# Minibinder mutations against an IS200/IS605 family transposase

The target is a bacterial IS200/IS605 family transposase.

Target sequence: MQRSKVECYIHFVWATRNREPFLTPKFERIAYRCMKQEIERLQCVPLAIGGMPDHVHCVVQLHSTVSIARMAQAMKGTSSKFLNNEAKMGQAFDWQDHYGAFSVSRSHLKRVLRYVNGQKQHHELGKLWSEWEETEIHWDLPATDTVP

Starting binder: GAEVIHVDESASPEDVRELFREAARRSPNIIALVSEEVSDKILDVLYSVAFKLFVNPEPMDPDAEVDLQ

Folding the sequences together gives this model.
Amino acid sequence: MQRSKVECYIHFVWATRNREPFLTPKFERIAYRCMKQEIERLQCVPLAIGGMPDHVHCVVQLHSTVSIARMAQAMKGTSSKFLNNEAKMGQAFDWQDHYGAFSVSRSHLKRVLRYVNGQKQHHELGKLWSEWEETEIHWDLPATDTVP
Amino acid sequence: GAEVIHVDESASPEDVRELFREAARRSPNIIALVSEEVSDKILDVLYSVAFKLFVNPEPMDPDAEVDLQ
């Protein structure tokens, strides 16, 4: 019987370099896909990714073997590399050098997910949901019921 | 590396701001360990501080056109 249970939810936040609004819908989709893929590659669970053209928020359930720093570096590094090498932005892309990370208790999780998923509704009129936010199961709490 | 701070249920809004201010002096990367006992009010303050620190890091003049830090 699997006896390990890890409930480590982390809310990450960081901005683009100088808050440049690099993440138009096309490049945002690329960045969020890269981040989601890195989260999953490290056996973590992406719970929400949201933001505006100049910043991102991400809520991740960390696997017991993955540090906050490693998760942040993987998400930022892979997305930056792909945006610069594959997305044809017409200028160099960069994230800011720093990040914030906040532990999220299970009791706060629903509130935090709502905060992250609501980023665009506060700042863009007439835009549809990001396809990534719509495709995520926002109420899925796999950490308490799933251990790889 | 990252600077680790702890936010517990006794924290006031000003305690939260000061914890982040001091941590930011020591590291560009901040990890906040937030107690489950923290009220929704303090959680909202935490996220307001996070926004200012990592997205919009300058003091706000309500009439200022842009953030200038």

Every structure and binding effect described here is a computational prediction, not a measurement.

## F20G+A50K

Binder Phe20, in helix 1, and Ala50, in helix 2, both rest against target Phe102. The pair of mutations is predicted to hurt binding severely, and the starting design remains the parent.

The mutant has no reliable pose. Glycine removes a hydrophobic side chain and lysine brings a charge toward an aromatic surface, so either could spoil the packing around Phe102.

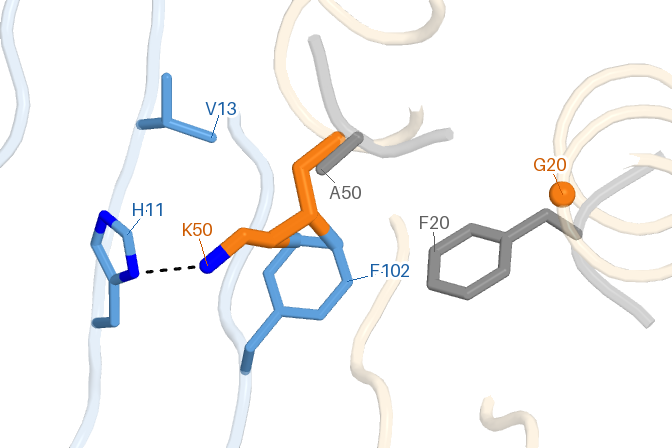
A50K and F20G near target His11, Val13 and Phe102, with old side chains in gray, new ones in orange and target residues in blue. Here and below, any dashes link polar atoms that lie close in one sampled model; the description keeps to bonds found in a majority of the models.

## F20L+N56G

Binder Phe20 contacts target Phe102, while loop residue Asn56 lies against target Arg19 and hydrogen-bonds to it. In the model, this mutant engages the target more strongly than the parent does, and both mutations carry forward.

Leu20 and Gly56 only graze those partners, but binder Glu36, Tyr47 and Phe51 gain contacts with target Ser105, Phe102 and His55, respectively. The smaller residues may let the rest of the interface settle closer.

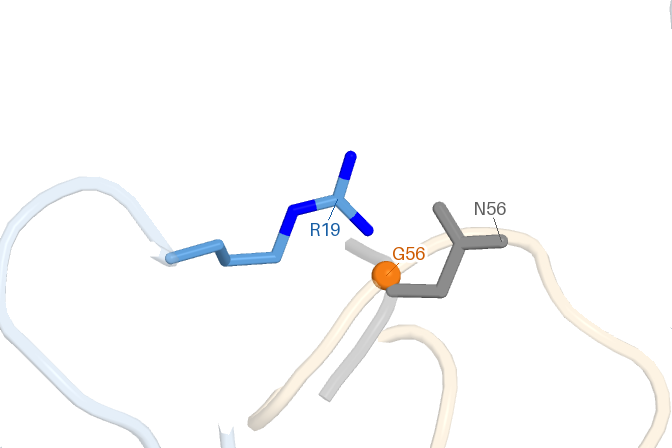
N56G beside target Arg19, with the old binder superimposed on the new pose.

## N29V+A32F

Both positions lie in binder strand 2. Asn29 touches target Tyr99 and hydrogen-bonds to its backbone. Ala32 pairs its backbone with target Ala101 and Ser103 and contacts Phe102. As a result of these mutations, much predicted affinity is lost, and the parent stays.

The pose shifts. Val29 still touches Tyr99 but lacks the hydrogen bond, while Phe32 keeps the backbone pairing. The missing amide or crowding by the new ring could be responsible.

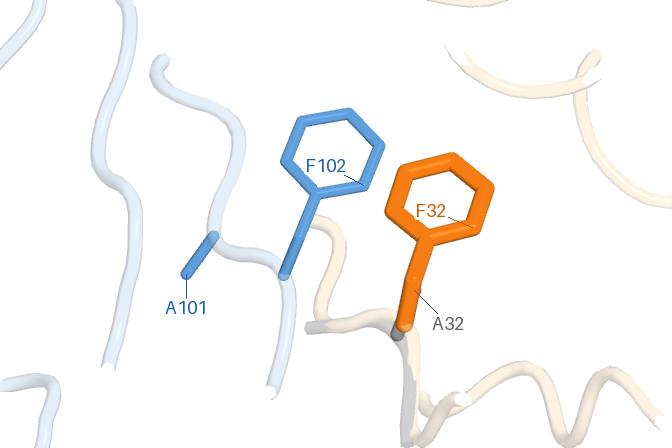
A32F beside target Ala101 and Phe102.

## A32F+S35Q

Binder Ala32, next to target Phe102, changes again, now with loop residue Ser35, which only brushes target His108. The combination badly hurts computed binding and is dropped.

Phe32 retains the strand pairing, and Gln35 is as peripheral as serine, so the contacts do not explain the loss. A32F is common to this mutant and the previous one, which suggests that the ring is too bulky, although neither isolates it.

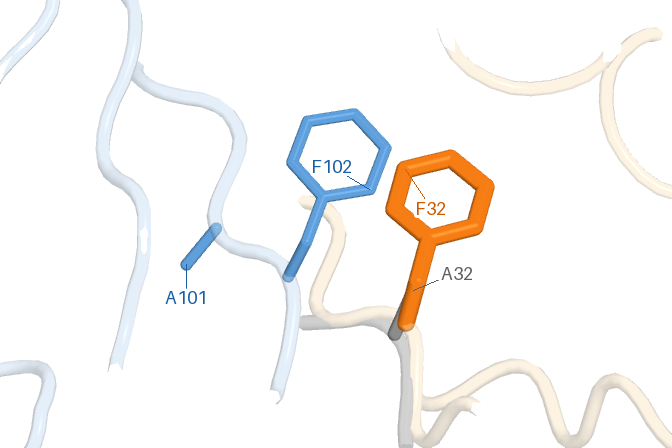
A32F with target Ala101 and Phe102.

## L43A+D67S

Binder Leu43, in helix 2, leans on target His108, while loop residue Asp67 has no lasting target contact. The mutant is predicted to engage the target far less strongly than the parent, which is retained.

Ala43 still reaches His108, but the binder moves. Its Asp40 gains a hydrogen bond to His108 as Val38 loses one, and its Tyr47 parts from target His11. Leucine's bulk plausibly holds the helix in position.

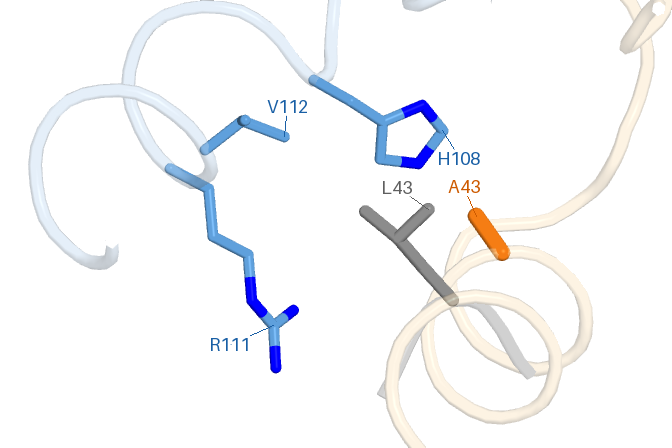
L43A among target His108, Arg111 and Val112.

## V34A+L68F

Binder Val34, in strand 2, hydrogen-bonds through its backbone to target Ser103. Leu68, near the binder's C terminus, makes no consistent contact. With these mutations, modelled affinity falls sharply, and neither is kept.

Ala34 preserves the bond. In a shifted pose, binder Phe51 reaches target His57, while Tyr47 loses target Tyr115. Valine favors strands more than alanine does and may brace this segment, though an effect of Phe68 cannot be excluded.

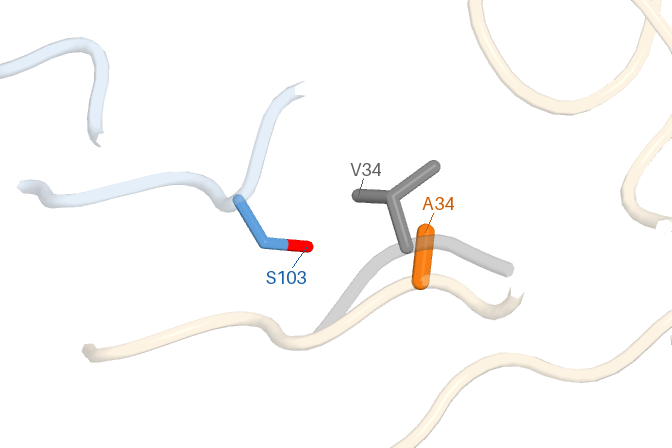
V34A next to target Ser103.

## P28W+K52Y

Binder loop residue Pro28 sits against target His98 and shares a backbone hydrogen bond with Tyr99. Binder Lys52, in helix 2, has no persistent partner. The mutations are predicted to hurt binding greatly, so the parent stands.

Trp28 contacts target Asp97 and His98, and its backbone now bonds to His98 instead of Tyr99. Tyr52 finds no regular partner. Losing proline's rigidity may disturb the entry into strand 2.

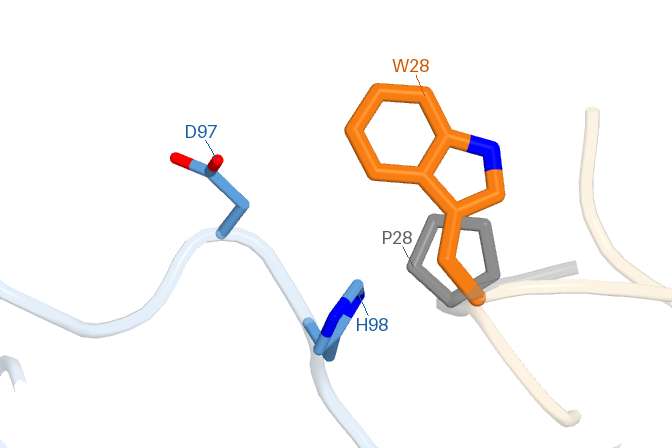
P28W alongside target Asp97 and His98.

## E36V+Y47Q+D61E

Binder Tyr47, in helix 2, hydrogen-bonds to target His11 and nestles among His11, Phe102, Val112 and Tyr115. In the binder's loops, Glu36 touches target Ser105 and Asp61 has no stable contact. This mutant is expected to bind far less strongly than the parent and is set aside.

No dependable pose emerges. The likeliest cause is that glutamine cannot cover the largely hydrophobic patch as a ring does, but the other mutations may contribute.

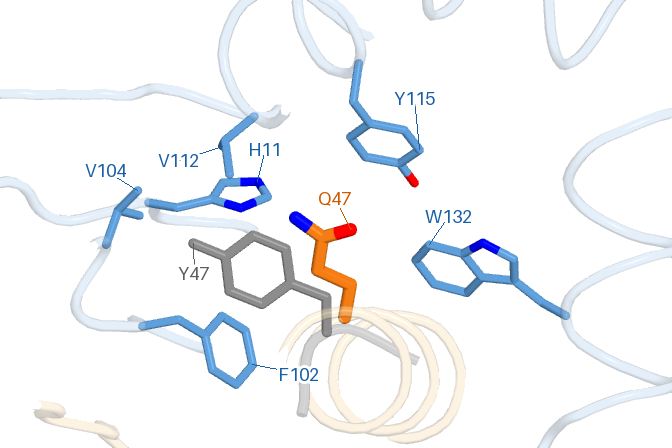
Y47Q with target His11, Phe102, Val104, Val112, Tyr115 and Trp132.

## K52T+V55A

In binder helix 2, Lys52 has no regular target contact, while Val55 touches target His55 and bonds through its backbone to target Arg19. As a result of the mutations, predicted affinity is lost, and the parent is unchanged.

Ala55 keeps the His55 contact but not the bond, Thr52 gains no partner, and binder Glu36 leaves target Ser105. Valine's larger side chain may help seat the end of the helix.

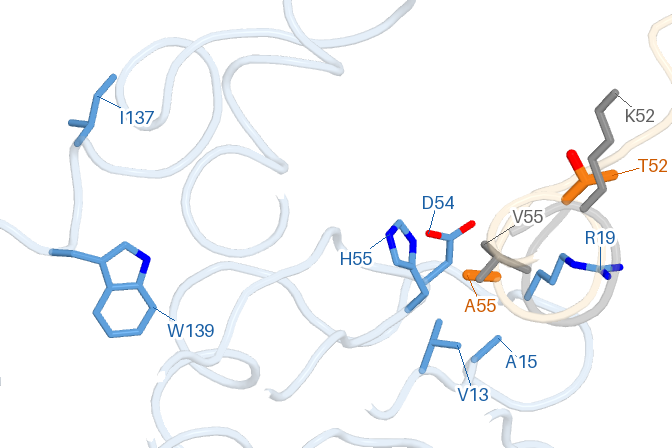
V55A and K52T with target residues including Arg19, His55 and Trp139.

## Y47F+A50Q+F51E

All three positions are in binder helix 2. Tyr47 hydrogen-bonds to target His11 from its hydrophobic patch, Ala50 touches target Phe102, and Phe51 lies against target His55 and His123. Together the mutations help predicted binding, and this mutant becomes the parent.

The pose adjusts. Phe47 still contacts target His11, Val112 and Tyr115, so the hydroxyl appears dispensable here. Gln50 spans target Val13 and Phe102, and Glu51 hydrogen-bonds to Tyr115. Binder Leu20 closes onto Phe102, while Glu36 loses target Ser105. Glutamine's reach and the new polar bond may outweigh the lost contacts, but no single mutation can be credited.

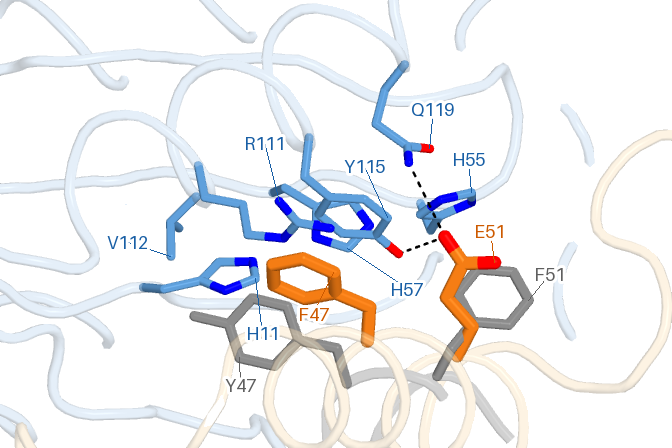
Y47F and F51E with target residues including His11, His55, Val112 and Tyr115.

## V38Q+F47L

Binder loop residue Val38 touches target His108 and bonds to it through the backbone. Binder Phe47 covers target His11, Val112 and Tyr115. In the prediction, the mutant engages the target much less strongly than the parent, and it is discarded.

Gln38 hardly reaches His108, and Leu47 retains only Tyr115. The shifted pose adds contacts, including binder Leu43 with Val112, that apparently do not compensate. Hydrophobicity without a flat ring may be insufficient at position 47.

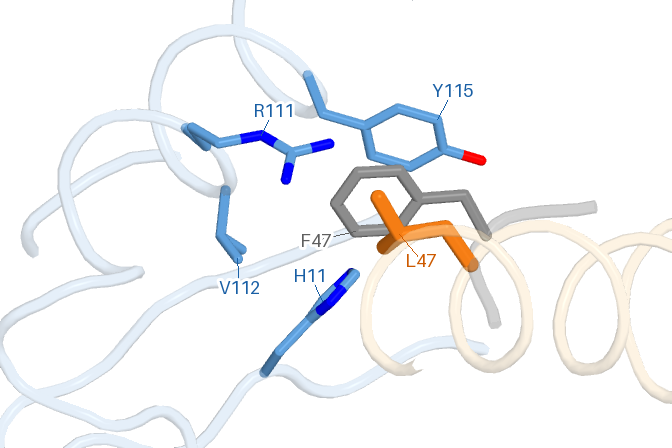
F47L among target His11, Arg111, Val112 and Tyr115.

## N29L+F54Y

Binder Asn29 bonds to the backbone of target Tyr99. Binder Phe54, in helix 2, fits among target Val13, His98, Tyr99, Gly100 and Phe102, with a backbone bond to Gln96. The mutations cost a great deal of computed affinity, so the parent stays.

The model cannot place this mutant with confidence. Leucine cannot form asparagine's side-chain bond, and tyrosine may push a hydroxyl into a snug site with no partner for it.

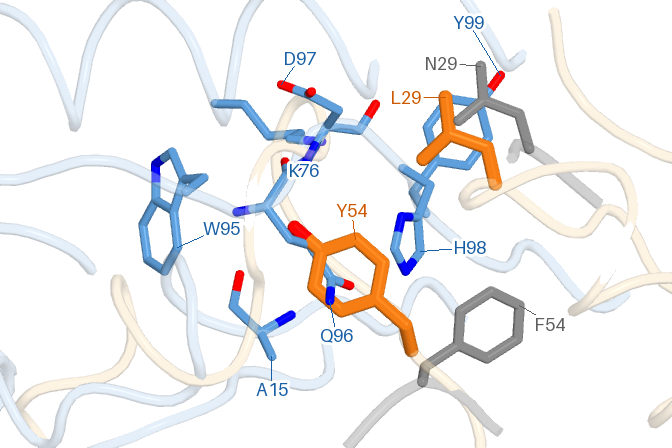
F54Y and N29L, overlaid on the parent's pose, near target residues including Gln96, His98 and Tyr99.

## L43D+F47V

On binder helix 2, Leu43 lies against target His108 and Arg111, and Phe47 against target His11, Val112 and Tyr115. This pair is predicted to hurt binding severely and is not carried forward.

There is no convincing pose. Aspartate might seem suited to Arg111, but binder Asp40 and Asp44 already lie there. Extra charge and the loss of hydrophobic surface on successive turns probably undermine this face of the helix.

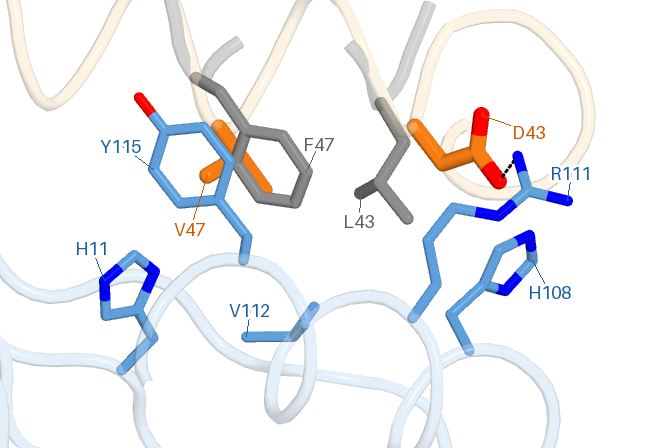
F47V and L43D with target His11, His108, Arg111, Val112 and Tyr115.

## N29R+F54L

Binder Asn29 hydrogen-bonds to target Tyr99, and binder Phe54 fills the site between target Val13 and the strand carrying Gly100. The mutant's modelled engagement is far weaker than that of the parent, which remains in place.

Its pose is uncertain. Arginine may be too long to reproduce the amide's bond, and leucine may underfill the ring's site. Because both positions again change together, their effects cannot be separated.

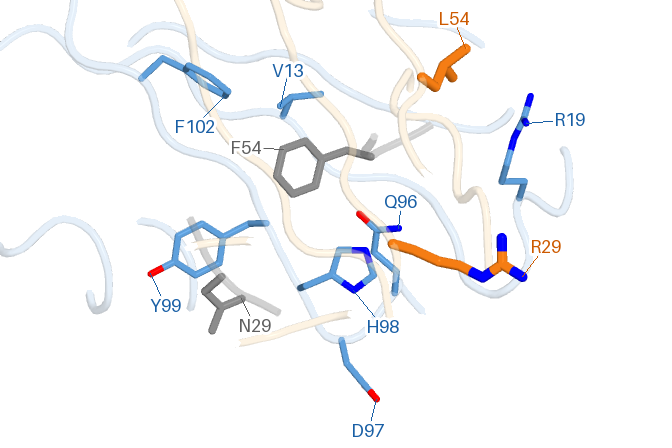
F54L and N29R, overlaid on the parent's pose, near target residues including Val13, Tyr99 and Phe102.

## A32K+E51S

Binder Ala32 pairs with the target strand beside Phe102, and binder Glu51 hydrogen-bonds to target Tyr115. As a result of these mutations, predicted affinity drops steeply, and both are rejected.

No trustworthy pose is found. Lysine, like phenylalanine, may be too large for position 32, and serine is probably too short to reach Tyr115.

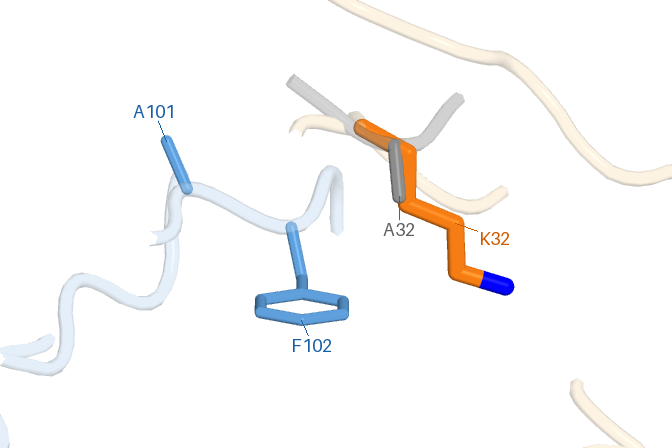
A32K, overlaid on the parent's pose, beside target Ala101 and Phe102.

## E9G+S48L

Neither binder Glu9, in a loop, nor Ser48, in helix 2, holds a lasting target contact. The two mutations help computed binding, making this mutant the parent.

The pose shifts, yet neither new residue contacts the target consistently, so direct contacts do not explain the gain. Leucine favors helices more than serine does and may steady helix 2, while glycine may ease a turn in the loop.

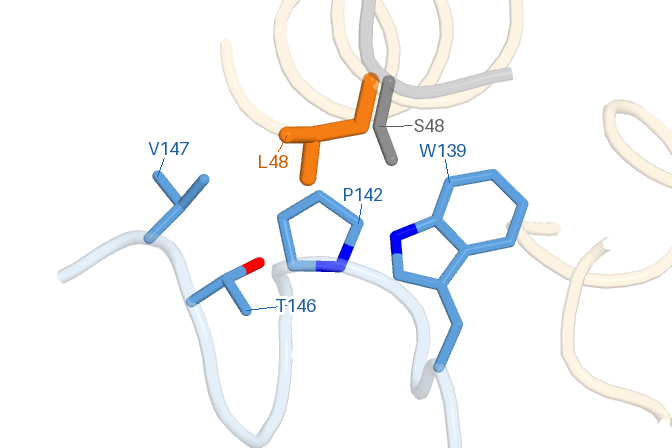
S48L with target Trp139, Pro142, Thr146 and Val147, the old binder superimposed on the new pose.

## V45A+P59V+Q69Y

Binder loop residue Pro59 rests on target Arg19, whereas Val45 in helix 2 and the terminal Gln69 have no stable target partners. The mutant is predicted to engage the target less strongly than the parent and is not kept.

None of the new residues holds a contact, and binder Phe54 loses target His98. Proline may shape the loop against Arg19, although Ala45 could also loosen the binder's own packing.

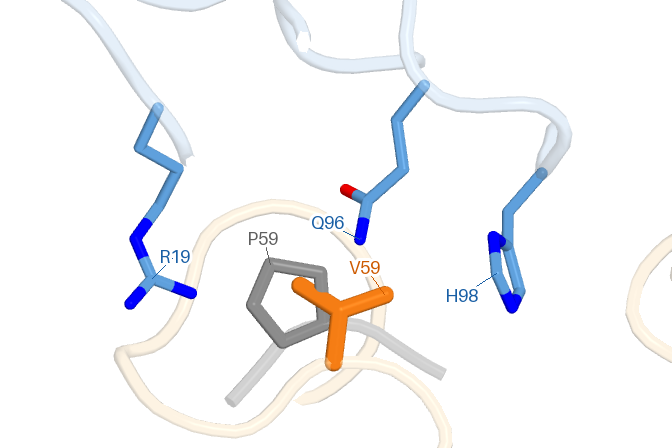
P59V near target Arg19, Gln96 and His98.

## Final design: E9G+F20L+Y47F+S48L+A50Q+F51E+N56G

The best design combines F20L+N56G, Y47F+A50Q+F51E and E9G+S48L. It is predicted to bind far better than the starting binder, with a confidently modelled interface.

Final sequence: GAEVIHVDGSASPEDVRELLREAARRSPNIIALVSEEVSDKILDVLFLVQEKLFVGPEPMDPDAEVDLQ

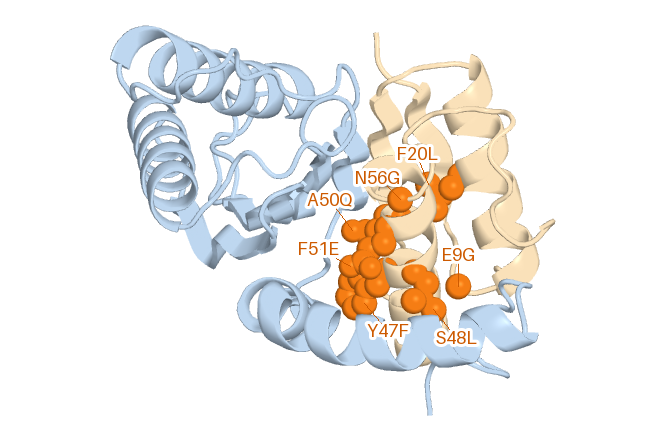
The final complex, with the target in pale blue, the binder in pale orange and side chains that differ from the start as orange spheres.

## What the predictions favor

The predictions favor a binder that pairs a strand with the target and lays a helix alongside. Binder Ile30, Ala32 and Val34 use their backbones to bond to target Tyr99, Ala101 and Ser103. The preferred side chains here are proline at 28, a short amide at 29, a small residue at 32 and valine at 34.

On helix 2, the models favor an aromatic ring at 47, against target His11, Val112 and Tyr115, and phenylalanine at 54, between target Val13 and the paired strand. Binder Leu20, Leu46, Gln50 and Phe54 surround target Phe102. Polar side chains suit positions where they find partners: in the final model, binder Gln50 bonds to target His11, Glu51 bonds to target Tyr115, and Asp40 and Asp44 form salt bridges with target Arg111. Nonpolar residues support both ends, with binder Val38 and Leu43 on target His108, Val55 on target His55 and Pro59 on target Arg19.

The predictions disfavor bulk at binder position 32, loss of the ring at 47, a small or acidic residue at 43, replacement of Asn29 and Phe54, and glycine at 20 combined with lysine at 50. Every mutant carries more than one mutation, so each preference for a single position remains an inference.